Designing a minibinder against an ASCH domain-containing protein

The target is an ASCH domain-containing protein from a Hyphomicrobiaceae bacterium.

Target sequence: MQRDAITGLSFAVGQCWTYRAPPGFEHSRLVIGAIVTHHASPDVVCVSVLNAPQRQPDASIIAITVPFLPLSAEAMRHTVTALAATDARPAEAFRAAYEAWRSDPRGLSYFSVPFEGFLDQLVARQMAAIAGVDVDSLR

Starting binder: NEALRRIEALLYFAPAFLSVNPDFVIDLDRLERERERIDEDDEEALEALLEELKRYVEEIYRYVERSR

Folding the sequences together gives this model.
């Protein structure tokens, strides 16, 4: 069953979504705090991630708040599983992070690969995609 | 120039990785200085820098895989 085509999902600020989080973090949520549209590029859905898993140096995993995570609309569609609420607020630090990101003179960056809970994995996958690295060869 | 675009994007995302993995070591300042010294028309030098960046990307990916 293929779900990577346009699914018809409609995103709006205040929505709180579930996603396929790692075991033990099923209560983690994505809260949409902003949606950026641009005539020449994909929509960017900016979220906070509540109760995200974070690896510690001692190999333990704790819950953290990721205040700001910009995903392309396509990446967001492949990330989320169900709408849990429509009047949620993003993390307290979301607005400041969003304004800094919006003002970056290098332009707007975003992730084009799905989020599965770990930020280090998300960044690593995005960098591999940019570099054209064949991750299968790295086993 | 494709190599240039990939280099710029990788240098943009590398700080995000370090912010979530503060114990991982990569000398971003040196890499950024190398990029600044390369003429945007010097395709050979850009390809060499991209190949170096690919090695860091592979190391990052293996680090993440080992931590899982």
């Amino acid at each position: 069953m293929q779900r990577d085509a346009i699914t018809g999902l409609s995103f709006a600020v205040g929505q709180c979504w579930t996603y396929r989080a790692p075991p033990g973090f099923e209560h983690s949520r994505l809260v949409i705090g902003a949606i950026v549209t641009h005539h020449a590029s994909p929509d960017v859905v900016c979220v906070s991630v509540l109760n995200a898993p974070q690896r510690q140096p001692d190999a333990s995993i704790i819950a953290i708040t990721v205040p700001f995570l910009p995903l392309s609309a396509e990446a967001m569609r492949h990330t989320v599983t169900a709408l849990a609420a429509t009047d949620a607020r993003p993390a307290e630090a979301f607005r400041a992070a969003y304004e800094a990101w919006r003002s970056d003179p290098r332009g707007l960056s975003y992730f084009s690969v799905p989020f599965e809970g770990f930020l280090d994995q998300l960044v690593a996958r995005q960098m591999a995609a940019i570099a054209g690295v064949d991750v299968d060869s790295l086993r | 120039n494709e190599a240039l675009r990939r280099i710029e994007a990788l240098l943009y995302f590398a700080p995000a990785f370090l912010s979530v993995n503060p114990d991982f070591v990569i000398d971003l300042d040196r890499l950024e200085r190398e990029r600044e010294r390369i003429d945007e028309d010097d395709e050979e030098a850009l390809e060499a820098l991209l190949e170096e960046l690919k090695r860091y990307v592979e190391e990052i990916y293996r680090y993440v895989e080992r931590s899982r």

All structures and binding changes here come from computation, and none has been measured.

If the binder is edited by changing glutamate 58 to aspartate and arginine 68 to serine, it is predicted to bind about as strongly as before. At the binder's tail, serine replaces a repulsive approach to the target's Arg55 with a hydrogen bond, but gives up contact with Phe118. In helix 3, the shorter aspartate loses the target's Leu138 and only grazes Val133. Gains and losses may cancel. The starting binder remains the template, the best design so far, on which each step builds.

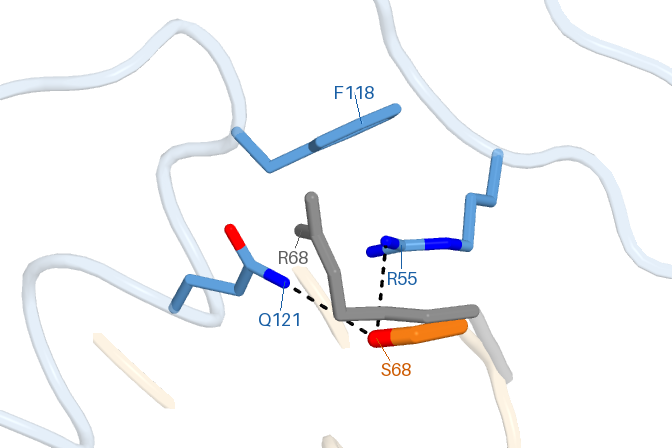
Arginine 68 to serine near the target's Arg55, Phe118 and Gln121, with the old side chain gray, the new one orange and target residues blue. The close-ups each come from a single predicted structure, whose polar contacts are dashed; only those that persist from model to model count as bonds in the text.

With the template as the baseline, changing leucine 10 to phenylalanine and valine 20 to alanine sharply lowers predicted affinity. Both sit in helix 1. Leu10 rests against the target's Met127, Ile130 and Ala131, whereas the bulkier ring keeps only Met127. Val20 covers the target's Leu119 and Asp120, which alanine seems too short to reach. Either loss could be costly, and both substitutions are dropped.

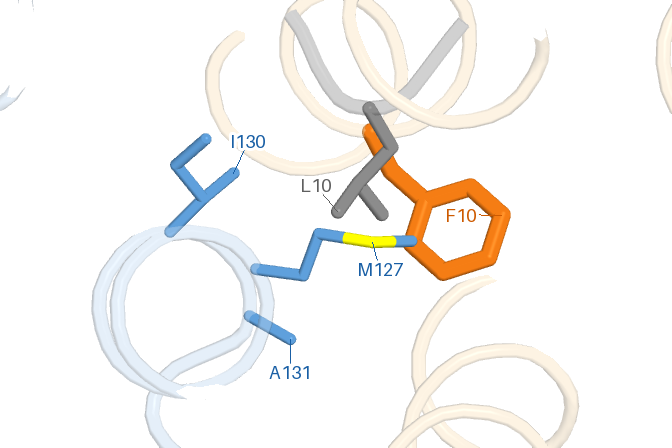
Leucine 10 to phenylalanine beside the target's Met127, Ile130 and Ala131.

Next to the template, a variant changing leucine 10 to phenylalanine and valine 57 to leucine is predicted to bind far worse. The original residues meet the target's Met127 and Ala131 from different helices, so enlarging both may crowd one patch. The variant's placement is too uncertain to read contacts from, which leaves this a guess. The template stays.

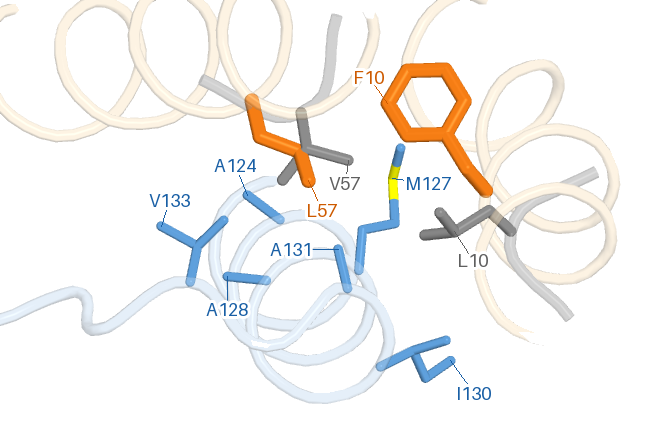
Valine 57 to leucine and leucine 10 to phenylalanine, with the target's Met127, Ala128, Ile130, Ala131 and Val133.

If the next step changes tyrosine 12 to proline and phenylalanine 17 to tyrosine, the binder is expected to bind less strongly. Tyr12 lies against the target's Arg106 and Ser109 and hydrogen-bonds to the serine. Proline retains only a glancing contact with Arg106 and, lacking a backbone NH, may disturb helix 1. The new Tyr17 keeps the target's Val123 but loses Asp120. Neither substitution is kept.

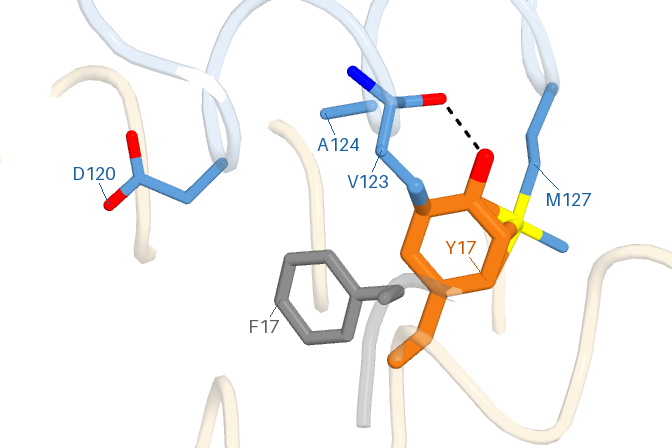
Phenylalanine 17 to tyrosine near the target's Asp120, Val123, Ala124 and Met127.

Against the same baseline, changing arginine 6 to tyrosine and tyrosine 12 to tryptophan greatly lowers computed affinity. Arg6 hydrogen-bonds to the backbone of the target's Ile130 and Ala131, at the end of a helix, where exposed carbonyls suit a positive side chain. Tyrosine only leans on Ile130. Tryptophan trades the target's Arg106 for Trp101 and loses the hydrogen bond to Ser109. The lost polar contacts are a plausible cause, and the pair is discarded.

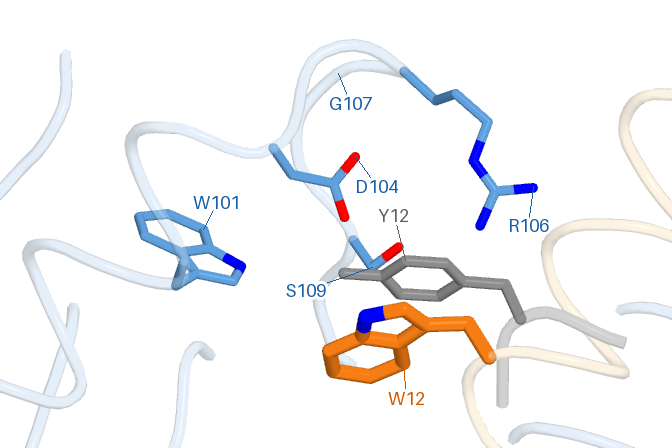
Tyrosine 12 to tryptophan among the target's Trp101, Asp104, Arg106 and Ser109.

Compared with the template, the variant with valine 57 to leucine and arginine 62 to valine binds much worse in the prediction. Val57 nestles among the target's Met127, Ala128, Ala131 and Val133, but leucine contacts only Met127. Position 62 gives up just a faint contact with the target's Leu138. That points to a tight space around position 57, although valine's poor helix-forming tendency at 62 could contribute. The template is unchanged.

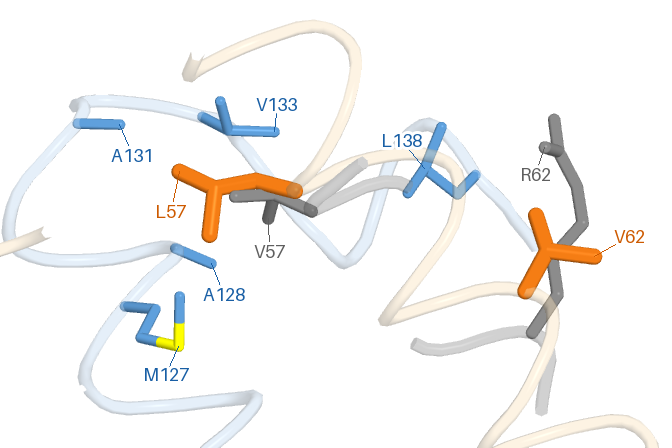
Valine 57 to leucine and arginine 62 to valine, with the target's Met127, Ala128, Ala131, Val133 and Leu138.

If phenylalanine 17 goes to isoleucine and lysine 54 to leucine, the binder is predicted to hold the target less strongly. Isoleucine keeps the ring's contacts with the target's Asp120 and Val123, while leucine keeps Ala131 but loses Val133. The binder's Val57 also loses the target's Val133, and its Ile60 loses Met127, suggesting that helix 3 sits less snugly. Both substitutions are set aside.

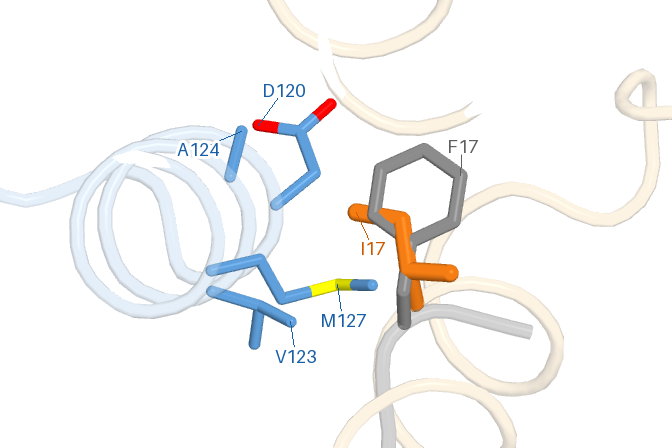
Phenylalanine 17 to isoleucine near the target's Asp120, Val123, Ala124 and Met127.

Starting again from the template, changing arginine 6 to glutamate and tyrosine 61 to histidine lowers predicted affinity. Glutamate cannot donate hydrogen bonds to the backbone of the target's Ile130 and Ala131, and it scarcely reaches them. Histidine, in helix 3, preserves tyrosine's contacts with the target's Val135 and Leu138. The charge reversal is the likelier culprit, though a smaller, more polar ring may also matter. Neither carries forward.

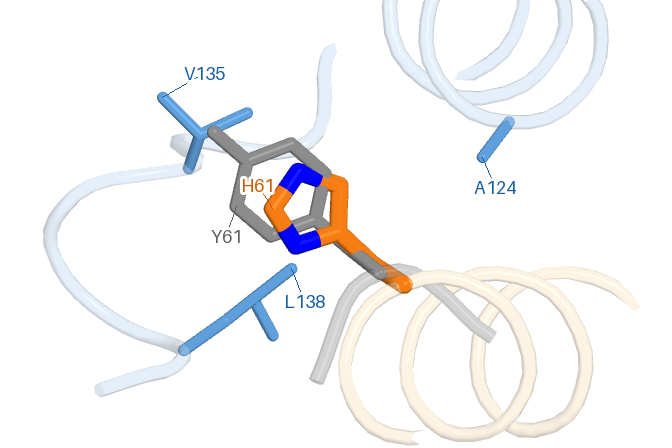
Tyrosine 61 to histidine beside the target's Ala124, Val135 and Leu138.

Next to the template, the variant with alanine 9 to glutamine and alanine 14 to methionine is predicted to bind better. In helix 1, position 9 still meets the target's Ile130, and position 14 still only brushes Met127. The binder's Phe17 shifts from the target's Val123 to Met127, and its Arg6 lets go of Ala131. Longer side chains may cover the hydrophobic surface more fully, but the contacts do not clearly explain the gain. This variant becomes the template.

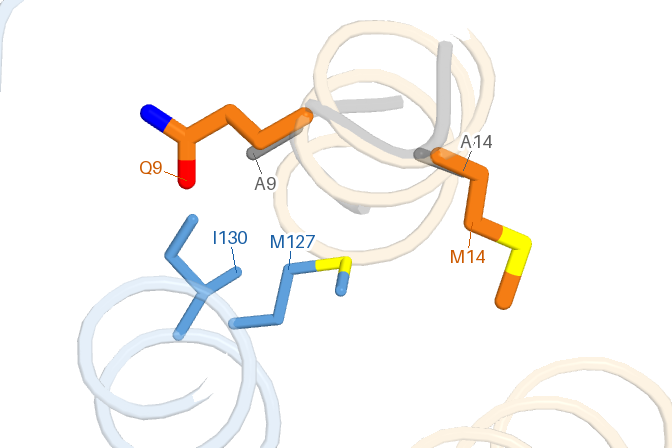
Alanine 9 to glutamine and alanine 14 to methionine, with the target's Met127 and Ile130.

If this template is edited by changing glutamate 58 to proline and serine 67 to asparagine, it is expected to bind less strongly. Asparagine preserves the backbone hydrogen bond with the target's Arg55. Proline keeps the target's Leu138 but loses Val133, as does the binder's nearby Lys54. A proline within helix 3 may distort this stretch of the interface. Both substitutions are dropped.

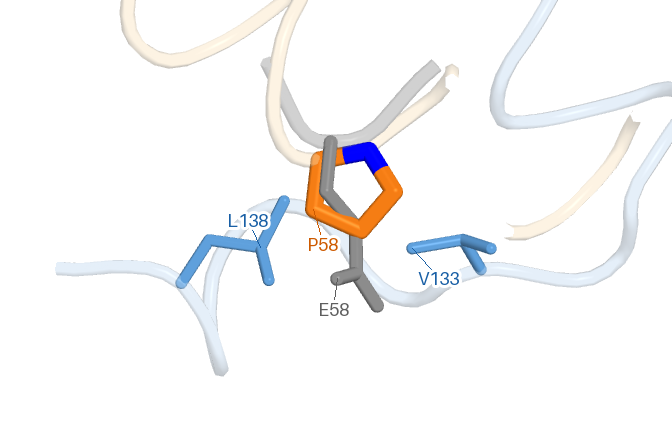
Glutamate 58 to proline beside the target's Val133 and Leu138.

With the template as the baseline, changing alanine 16 to leucine and arginine 68 to asparagine raises predicted affinity. Ala16 has no consistent partner, whereas leucine reaches from helix 1 to the target's hydrophobic Phe111 and Val123. Arg68, here close to the target's like-charged Arg125, gives way to a neutral residue that hydrogen-bonds to Arg55. Serine bonded to that residue earlier without a net gain, so the leucine may matter more, though neither is tested alone. Both join the template.

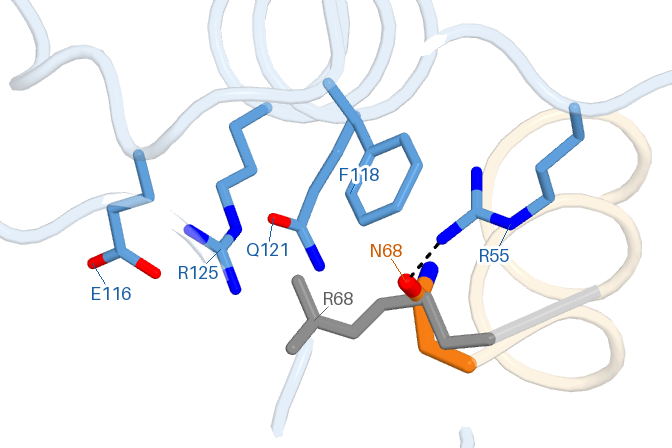
Arginine 68 to asparagine near the target's Arg55, Phe118, Gln121 and Arg125.

Relative to this template, a variant changing phenylalanine 13 to methionine and lysine 54 to leucine is predicted to bind worse. Phe13 sits among the target's Phe111, Gln126, Met127 and Ile130. Methionine exchanges Ile130 for Val123 and may fill the space less well than a rigid ring. With leucine at 54, both that position and the binder's Val57 again lose the target's Val133. The template is retained.

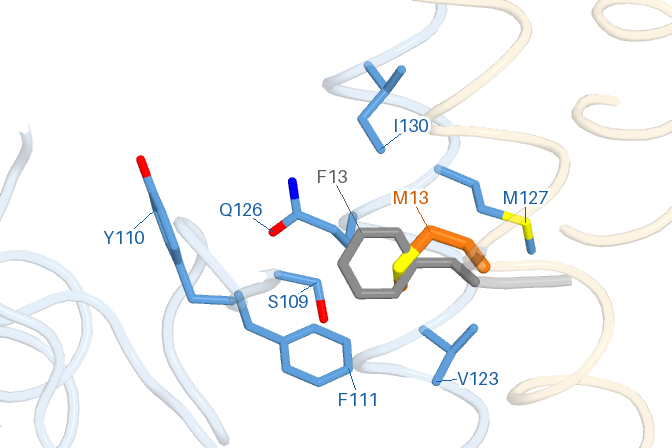
Phenylalanine 13 to methionine among the target's Phe111, Val123, Gln126, Met127 and Ile130.

If the next step changes phenylalanine 17 to tyrosine and glutamate 51 to alanine, the binder is predicted to bind more strongly. The ring keeps the target's Asp120 and moves from Val123 to Met127, while the binder's Tyr61 gains the target's Ala128. Position 51 stays clear of the target, so any effect of alanine is probably indirect, perhaps steadying helix 3. Tyr17 appeared earlier in a weaker variant, so the accompanying proline may have been at fault there, or the tyrosine may need its new neighbors. This variant becomes the template.

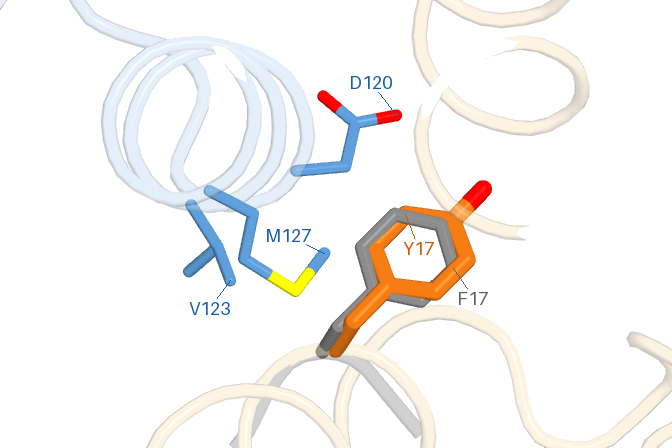
Phenylalanine 17 to tyrosine beside the target's Asp120, Val123 and Met127.

From that baseline, changing aspartate 41 to glycine and leucine 49 to threonine keeps computed affinity about level. Position 41 is in a loop and position 49 in helix 3, and neither engages the target before or after, which probably explains the tolerance. The template stays.

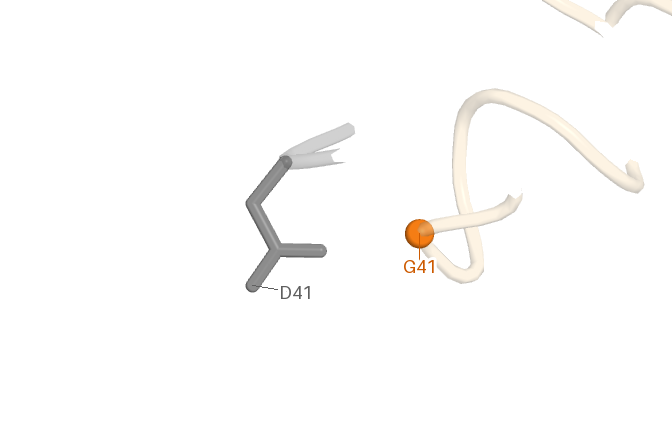
Aspartate 41 to glycine, with the old binder overlaid on the new pose and no target residue close enough to draw.

Next to the template, the variant with tyrosine 12 to phenylalanine and isoleucine 60 to threonine is predicted to bind far worse. Like tryptophan before it, phenylalanine leaves the target's Arg106 for Trp101. Ile60, in helix 3, covers the target's Ala124 and Met127, but the smaller, polar threonine only skims Ala124, probably leaving a gap in the hydrophobic center. Neither is kept.

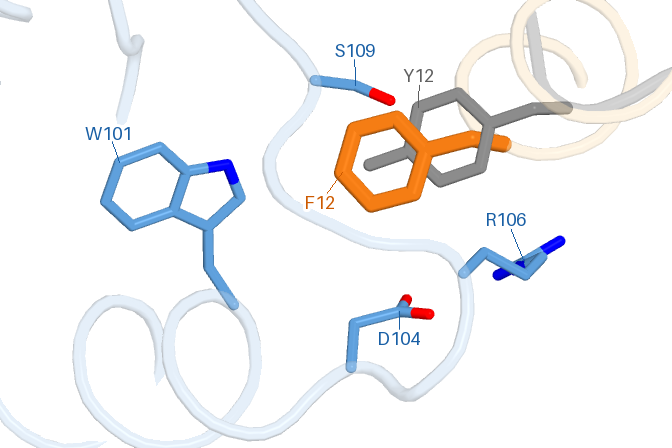
Tyrosine 12 to phenylalanine near the target's Trp101, Asp104, Arg106 and Ser109.

If tyrosine 12 and tyrosine 17 both change to phenylalanine, the binder is expected to bind less strongly. Phe12 again turns from the target's Arg106 toward Trp101, suggesting that the hydroxyl helps seat the ring by this polar loop. Phe17 keeps the target's Asp120 and Met127 and adds Val123, yet the binder's Glu65 loses its salt bridge to the target's Arg125. The milder drop hints that threonine 60 contributed to the previous one. Both tyrosines stay.

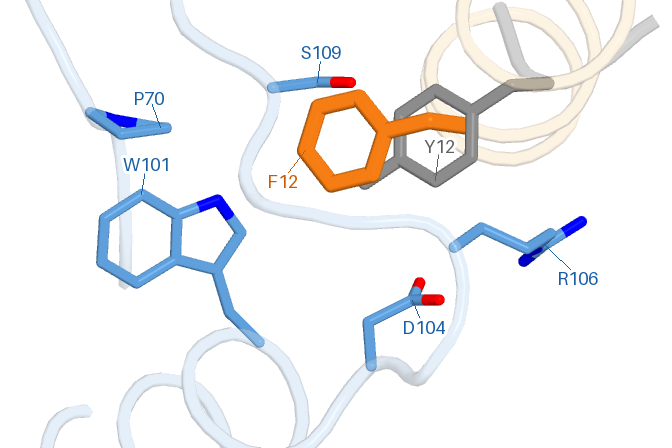
Tyrosine 12 to phenylalanine with the target's Pro70, Trp101, Arg106 and Ser109.

With the template as the baseline, changing asparagine 1 to serine and glutamate 34 to threonine leaves predicted affinity about the same. These residues, at the binder's N-terminus and in helix 2, lie away from the target in both versions, and the template is unchanged.

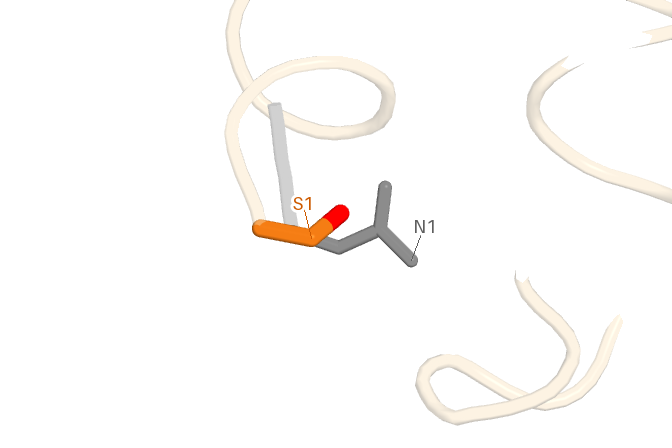
Asparagine 1 to serine, with no target residue near enough to draw.

The best design overall carries alanine 9 to glutamine, alanine 14 to methionine, alanine 16 to leucine, phenylalanine 17 to tyrosine, glutamate 51 to alanine and arginine 68 to asparagine. It is predicted to bind far better than the start, with a confidently modelled interface.

Final binder: NEALRRIEQLLYFMPLYLSVNPDFVIDLDRLERERERIDEDDEEALEALLAELKRYVEEIYRYVERSN

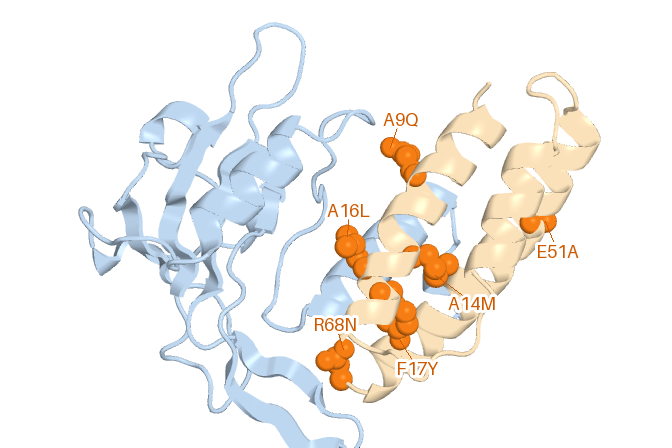
The final complex, with the target pale blue, the binder pale orange and side chains that differ from the start as orange spheres.

Because substitutions came in pairs, the lessons for single positions are inferences. The predictions favor close hydrophobic coverage of the target helix bearing Val123, Ala124, Met127 and Ile130, and of the nearby Val133 and Leu138. The binder's helix 1 supplies Leu10, Phe13 and Val20, and its helix 3 supplies Val57, Ile60, Tyr61 and Val64. Size seems to matter here, since variants that enlarge position 10 or 57, or shrink 20 or 60, fare much worse. There appears to be room for longer side chains at binder positions 9, 14 and 16, and for tyrosine at 17.

Around the rim, the predictions favor arginine at binder position 6 for the backbone of the target's Ile130, tyrosine at 12 for the target's Arg106 and Ser109, and lysine over leucine at 54. Near the target's Arg55 and Arg125, they favor a neutral, polar residue at binder position 68 and the salt bridge from Glu65. They disfavor new prolines in the contacting helices, and offer little reward for changing the remote positions 1, 34, 41 and 49.